An isoleucine in a loop near the C-terminus stands out at this site on UPF0235 protein EPO31_15865, a target from unclassified Gammaproteobacteria. Facing it is a 75-residue minibinder that reaches the target with two helices. Every structure and every change in binding described here is computed; none has been measured.

Target sequence: MSSNEDLNNKGWFRSERDTLYLSIQIQTRAGKDEIAGIRNGRLLIRIKTPPVDSKANLRLLEFLAERLHVPRSRLKIVQGEHNRYKVVAVSECGIIDPGVVLL

Starting binder: DEGLSEEERRARRRKRVREAALKSWQKSNRFRRRIRRELARSGSGAERARLEAKARAGEEYFRARAARLRRLWNQ

The predicted pose of the binder on its target:
Amino acid sequence: MSSNEDLNNKGWFRSERDTLYLSIQIQTRAGKDEIAGIRNGRLLIRIKTPPVDSKANLRLLEFLAERLHVPRSRLKIVQGEHNRYKVVAVSECGIIDPGVVLL
Amino acid sequence: DEGLSEEERRARRRKRVREAALKSWQKSNRFRRRIRRELARSGSGAERARLEAKARAGEEYFRARAARLRRLWNQ
Repeated sequence: MSSNEDLNNKGWFRSERDTLYLSIQIQTRAGKDEIAGIRNGRLLIRIKTPPVDSKANLRLLEFLAERLHVPRSRLKIVQGEHNRYKVVAVSECGIIDPGVVLL
Repeated sequence: DEGLSEEERRARRRKRVREAALKSWQKSNRFRRRIRRELARSGSGAERARLEAKARAGEEYFRARAARLRRLWNQ
């Protein structure tokens, strides 16, 4: 009937209850903010900032909120705050196929 | 326009599918939030049973819609 496993875990994301978790690798000092595809099981996102981690984190969350059309308050870094390898949680998340929306 | 390559036609189709998927996702977000709020205020009995049935039907609808959009994406 439905393919629940297709929406719950694809390596670079997983859904748990009403929360979507995105596994991300950031690259700073980019020419623009962009999603650059999937690398090593993570969503590769390039961010146009210097490598100052607090500014990169803010920019990352703003970029994702805009791309997903959700309020910024629904996004939180839950792993890797000071690391290029991060996990971002999107709270109160409906039924989504992140590959169709983000890629 | 017949001047578009197959790659350009696919990209345009995928853009439209992405937009539809975003809209469907936003509707499912609002649906889940409303149902959650209503269930938190409900007691037991017929009203709660009705809300739980409504929640399951909505989940099935949005899941089926996501699957249809994925199929269009893969064309």

On the binder's first helix, W25 lies across target L68, V70 and the C93–I96 loop, which includes that isoleucine, I95. Its second helix brings F62 to I95, R70 to D97 and V100, and W73 to V100 and L103. Each variant is built on, and compared with, the best design so far, called the template.

Is predicted binding gained or reduced with F62I/W73F? Reduced, by a lot. In the template, F62 rests against target I95, and W73 covers target V100 and L103. Both substitutions shrink a hydrophobic side chain, which may loosen the second helix, but the variant cannot be placed reliably enough to tell.

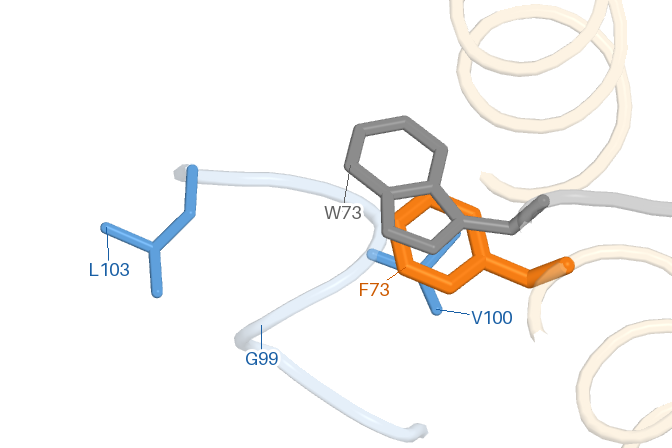
W73F beside target G99, V100 and L103, with the old side chain in gray, the new one in orange and target residues in blue. In every panel, a dashed line is a polar contact in that particular model; the text goes by what most predictions agree on, which may be fewer bonds.

What is the expected affinity change for the W25N/F62M variant? A large decrease. A small amide replaces the indole spread over target L68, V70 and C93–I96, while a flexible chain replaces the ring on target I95. No dependable complex emerges, and this pair alone cannot show which substitution is responsible.

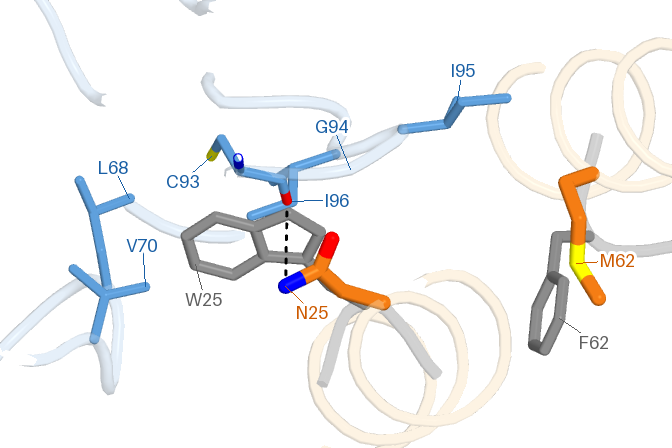
W25N/F62M with target L68, V70 and C93–I96.

What's the predicted verdict on F62H/W73F? Very unfavourable, with much weaker binding and an uncertain binding mode. Histidine keeps a ring at position 62, but a smaller, more polar one, plausibly a poorer partner for target I95. W73F again removes some of the surface that covered target V100 and L103, so the two effects remain entangled.

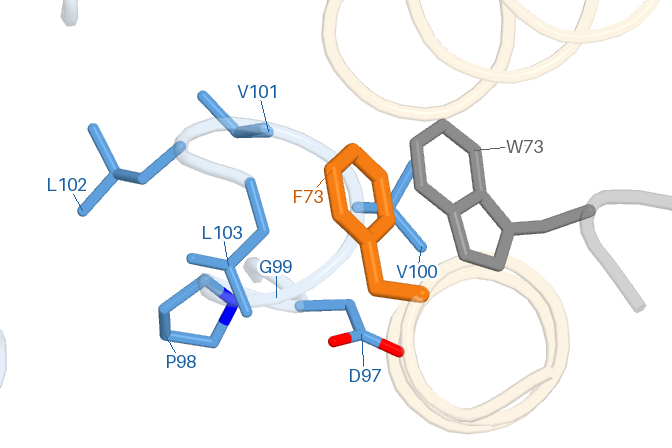
W73F near target D97–L103, with the variant laid onto the template's pose.

Is L22E/Q26L predicted to damage binding to the target? It is; binding suffers badly, and the model finds no convincing placement. L22 sits among target L68, H69 and V101, whereas Q26 only grazes H69. A carboxylate in that largely hydrophobic spot is the likelier problem, since it would shed water with little in return.

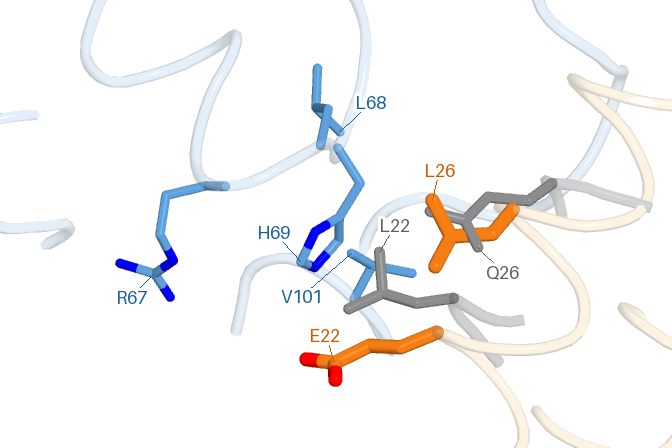
L22E/Q26L with target R67, L68, H69 and V101.

Does L22M/S28A gain or lose binding in the model? It loses a great deal, and its position on the target becomes uncertain. Methionine stays hydrophobic but gives up leucine's branched shape against target L68, H69 and V101. Alanine lacks the hydroxyl with which S28 hydrogen-bonds to the target's I95 backbone. Either modest-looking change could matter.

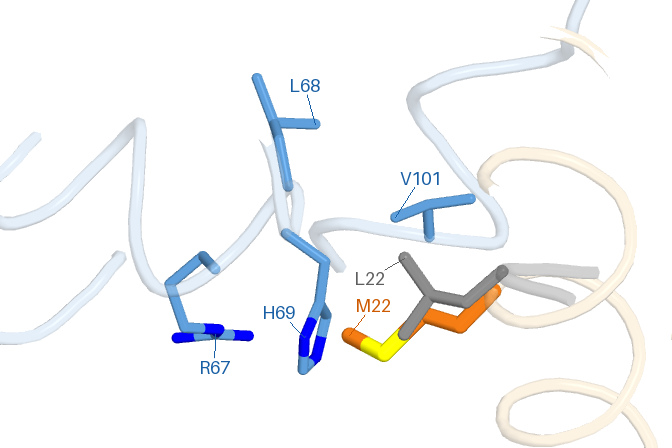
L22M beside target R67, L68, H69 and V101.

What affinity change is expected for N29Q/E59F? A decrease. N29 hydrogen-bonds to the backbone of target G94, and glutamine's extra methylene could carry the amide past it. E59, which just brushes target I95, becomes a bulky ring. Without a trustworthy structure for the variant, neither possible misfit can be confirmed.

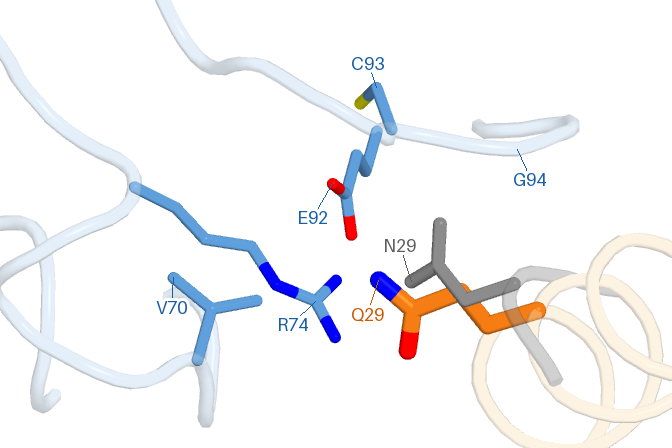
N29Q near target V70, R74 and E92–G94.

What's the computed verdict on A11K/W25N? Highly favourable: binding improves greatly. Position 11 makes no lasting contact before or after. N25 gives up tryptophan's reach to target L68 and V70, but hydrogen-bonds to the target backbone at G94 and I95 and nestles against G94 and I96. The gain comes even though N29 loses its bond to target G94 and R32 its salt bridge to target D18. The loop seems to suit a compact polar side chain, which casts suspicion on F62M in the earlier W25N variant. This variant becomes the template.

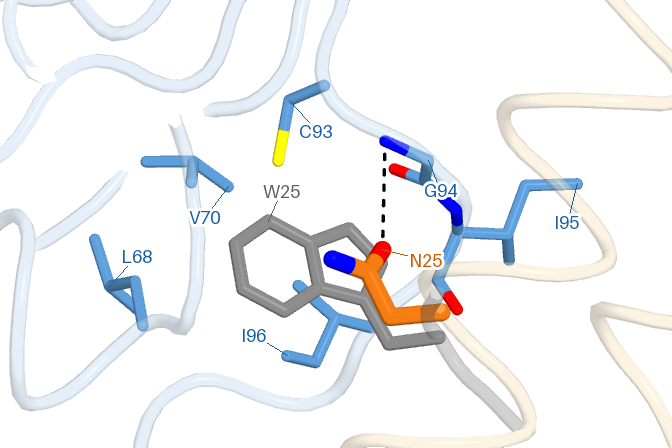
W25N with target L68, V70 and C93–I96.

Does A20E/N25W harm predicted binding? It does, severely. Position 20 stays clear of the target, while tryptophan recovers its broad contact and R32 its salt bridge to target D18. However, the backbone hydrogen bonds from position 25 vanish, and S28 no longer nestles against target I95. This near-reversal points to position 25 as the source of the previous gain, although A11K and A20E are never tested alone.

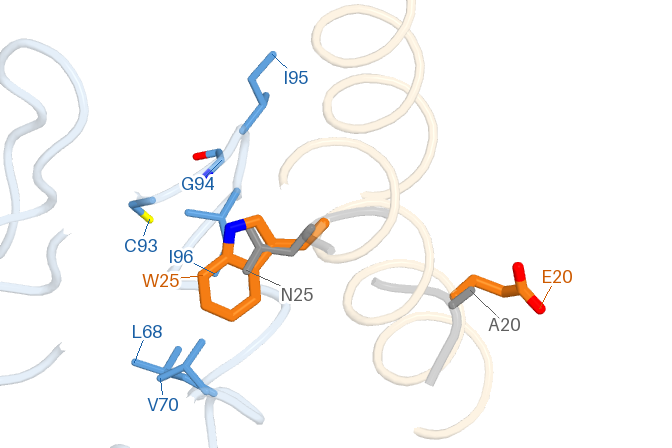
A20E/N25W, with target L68, V70 and C93–I96 drawn.

Is binding predicted to be gained or reduced with R32A/E59M? Sharply reduced. R32 lies along target D18 and I95 and hydrogen-bonds to the C93 backbone; alanine reaches none of them. M59 does settle against target I95, but N25 loses its hydrogen bond to that residue and S28 its close fit. The added hydrophobic contact apparently cannot make up for a looser hold on the loop.

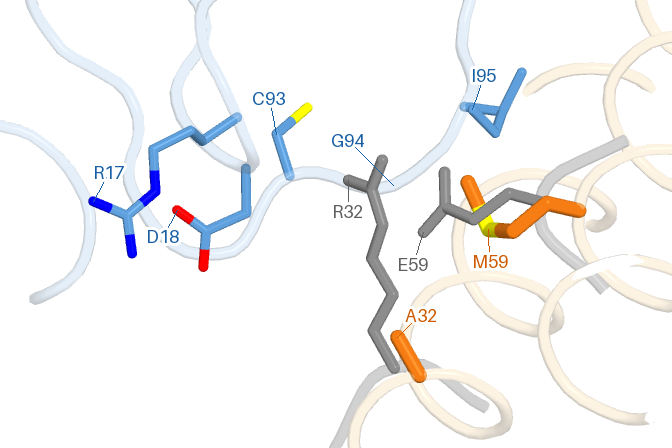
R32A/E59M with target R17, D18 and C93–I95.

How is affinity expected to change with R32H/L69W? It falls steeply. Histidine, like alanine, fails to keep up arginine's contacts, and binder position 69 stays off the target with either residue. S28 again slips from target I95, and R70 from target V100. Together, the R32 variants suggest that arginine's length is needed to reach the loop.

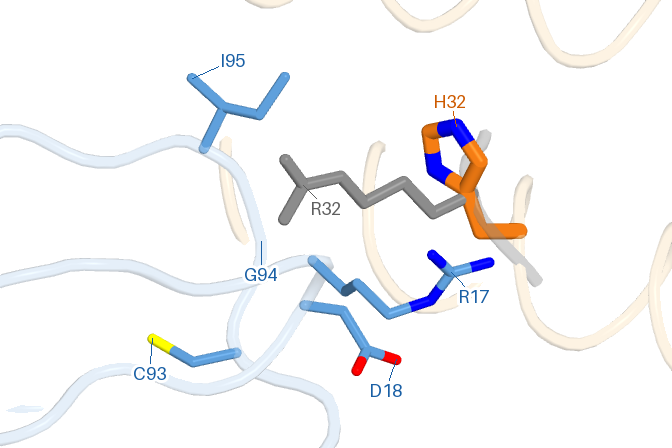
R32H near target R17, D18 and C93–I95.

What verdict does the model give R36L/R70E? Strongly unfavourable, with far weaker binding and no well-defined complex. R36 forms a salt bridge with target D18. R70 forms another with target D97 and also lies against target L7 and V100. Leucine cannot pair with an aspartate and glutamate should repel one, so both substitutions plausibly contribute.

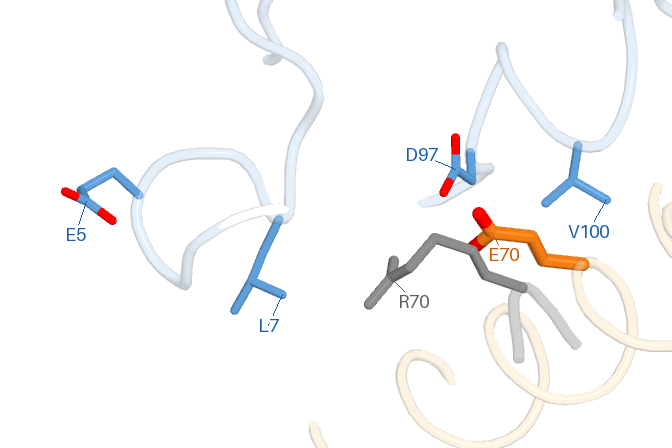
R70E near target E5, L7, D97 and V100.

Would A21L/R70Y damage modelled binding? It would; binding suffers. Y70 still touches target D97 and V100, but trades the salt bridge for a hydrogen bond to the D97 backbone. L21, despite its size, only skims target V100. Along the loop, N25 switches a hydrogen bond from target G94 to C93, and S28 loses its bond to target I95. A neutral ring may be an incomplete replacement for the charge pair, though A21L could share the cost.

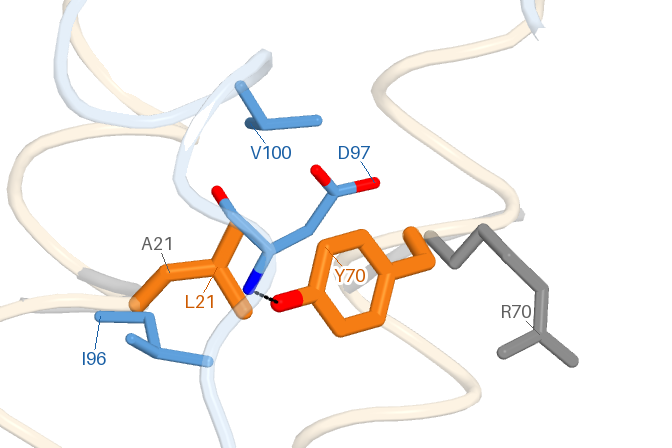
A21L/R70Y with target I96, D97 and V100, the old binder laid onto the new pose.

Is computed binding gained or reduced with A21T/Q26R? Greatly reduced. T21 presses against target I96, V100 and V101, where alanine made only glancing contact, and R26 loses glutamine's light touch on target H69. The binder shifts, and L22 parts from target L68. Filling the space at position 21 may push the helix out of place, although the arginine could also be involved.

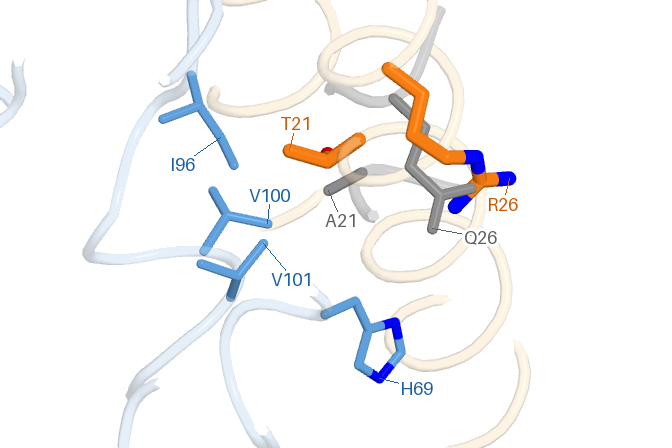
A21T/Q26R with target H69, I96, V100 and V101.

What is the expected affinity change for N25T/R33L? An increase. T25 keeps the hydrogen bond to the target's I95 backbone, gives up the one to G94, and fits against G94, I95 and I96. Its hydroxyl and methyl seem well matched to a loop offering both backbone and hydrophobic side chains. L33 makes no sustained contact, but removes a positive charge from beside target R74. R32 loses its bond to target C93, and R70 its contact with target V100. Either substitution could supply the gain, and both pass into the new template.

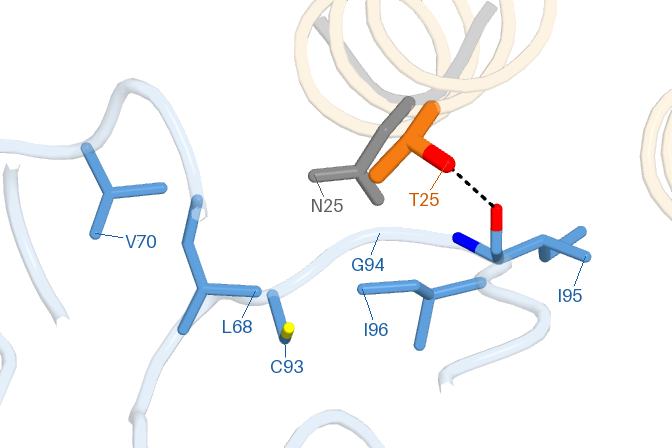
N25T with target L68, V70 and C93–I96.

What's the predicted verdict on V17A/F62I? Very unfavourable: binding is far weaker, and the placement is unreliable. V17 only brushes target V100, whereas F62 rests squarely on target I95. F62I has now fared badly alongside different partners, suggesting that a branched aliphatic chain cannot stand in for the flat ring.

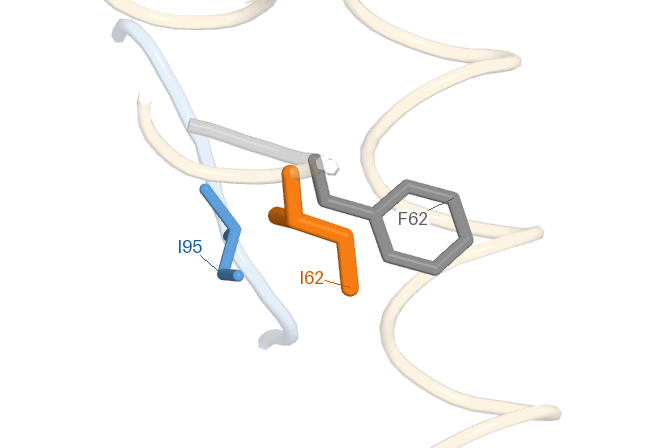
F62I beside target I95, with the variant laid onto the template's pose.

Is Q26H/F62L expected to weaken binding? It is, drastically. In this template, Q26 hydrogen-bonds to the backbone of target H69; histidine bonds to the target's L68 backbone instead and leans on H69. L62 scarcely reaches target I95. Since position 26 stays engaged, the thinner cover over I95 is the more obvious explanation.

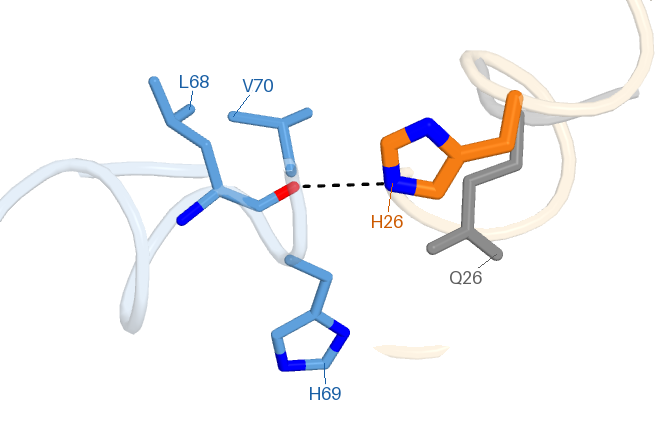
Q26H with target L68, H69 and V70.

Does E59L/A67V gain or lose predicted binding? It loses heavily. L59 comes little closer to target I95 than glutamate does. V67 touches target S3, where alanine had no regular contact, and the binder moves on the target. Valine is less comfortable in a helix than alanine, but the contacts themselves do not explain so large a loss.

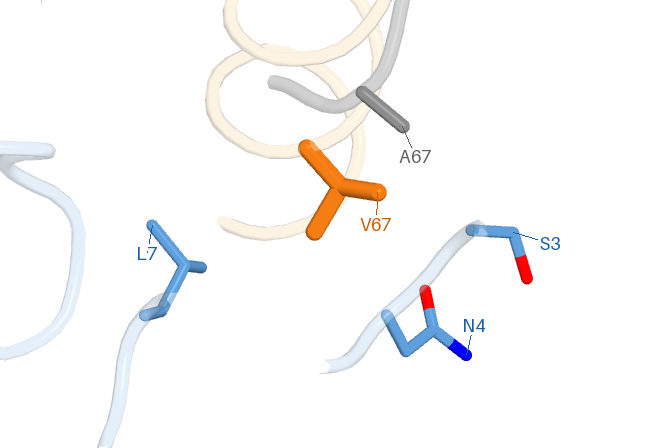
A67V near target S3, N4 and L7.

What affinity change does the model expect for F62N/R63G? A large decrease, with no credible binding mode. F62 and R63 both lie against target I95. Asparagine offers little hydrophobic surface, and glycine removes a side chain altogether while tending to destabilise a helix. The second helix probably loses its grip on the isoleucine.

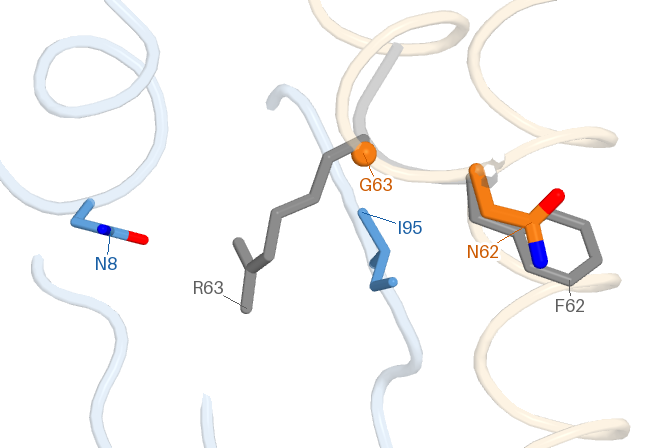
F62N/R63G with target N8 and I95, the variant laid onto the template's pose.

What's the computed verdict on T25M/A67L? Neutral. Binding is essentially unchanged, and the template stays. M25 still touches target G94 and I96 but loses both the contact and the hydrogen bond with I95. L67 meets target E5 and L7, while R63 and A66 also reach target L7 and R70 bonds to the target's D6 backbone. These gains may offset a loss at position 25, or a flexible methionine may simply be tolerated there.

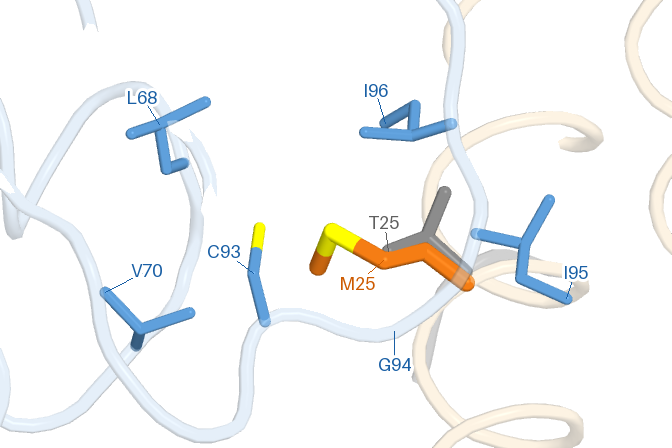
T25M with target L68, V70 and C93–I96.

The best design overall is therefore the N25T/R33L variant, which differs from the start by A11K/W25T/R33L. It is predicted to bind far better than the starting binder, with a confidently modelled interface.

Final binder: DEGLSEEERRKRRRKRVREAALKSTQKSNRFRLRIRRELARSGSGAERARLEAKARAGEEYFRARAARLRRLWNQ

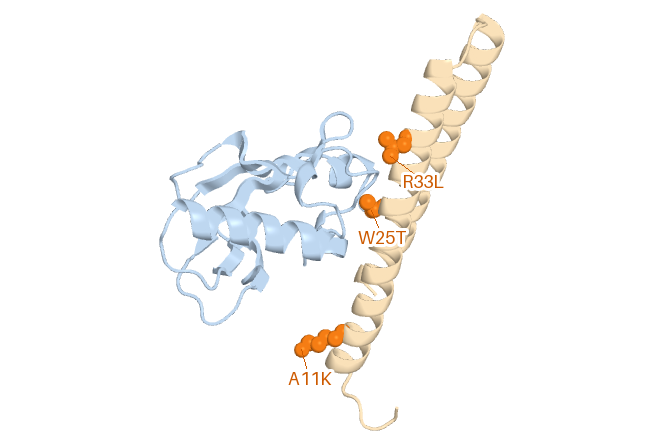
The whole final complex, with the target in pale blue, the binder in pale orange and the side chains that differ from the start as orange spheres.

The predictions favour a binder that surrounds target I95 and hydrogen-bonds to the backbone of its loop. Binder position 25 does well with compact, polar threonine or asparagine; methionine is tolerated alongside A67L, while tryptophan's broader contact appears less useful. S28 adds a hydroxyl for the loop's backbone, and R32, R63 and F62 enclose the isoleucine. Every variant that replaces F62 is predicted to bind far worse, making phenylalanine the best-supported choice there, although each also carries another substitution.

Around this centre, the favoured design keeps hydrophobic L22 against target L68, H69 and V101, and W73 over target V100 and L103. R36 and R70 supply positive charges for target D18 and D97. R18, Q26 and N29 hydrogen-bond to the target backbone, at V100 and L103, H69, and E92 respectively.

The predictions argue against shortening R32, putting an acid at binder position 22 or 70, enlarging A21, or making E59 hydrophobic, and they lean towards a neutral residue at position 33, near target R74. Because all substitutions come in pairs, these preferences are inferences, firmest where several variants agree.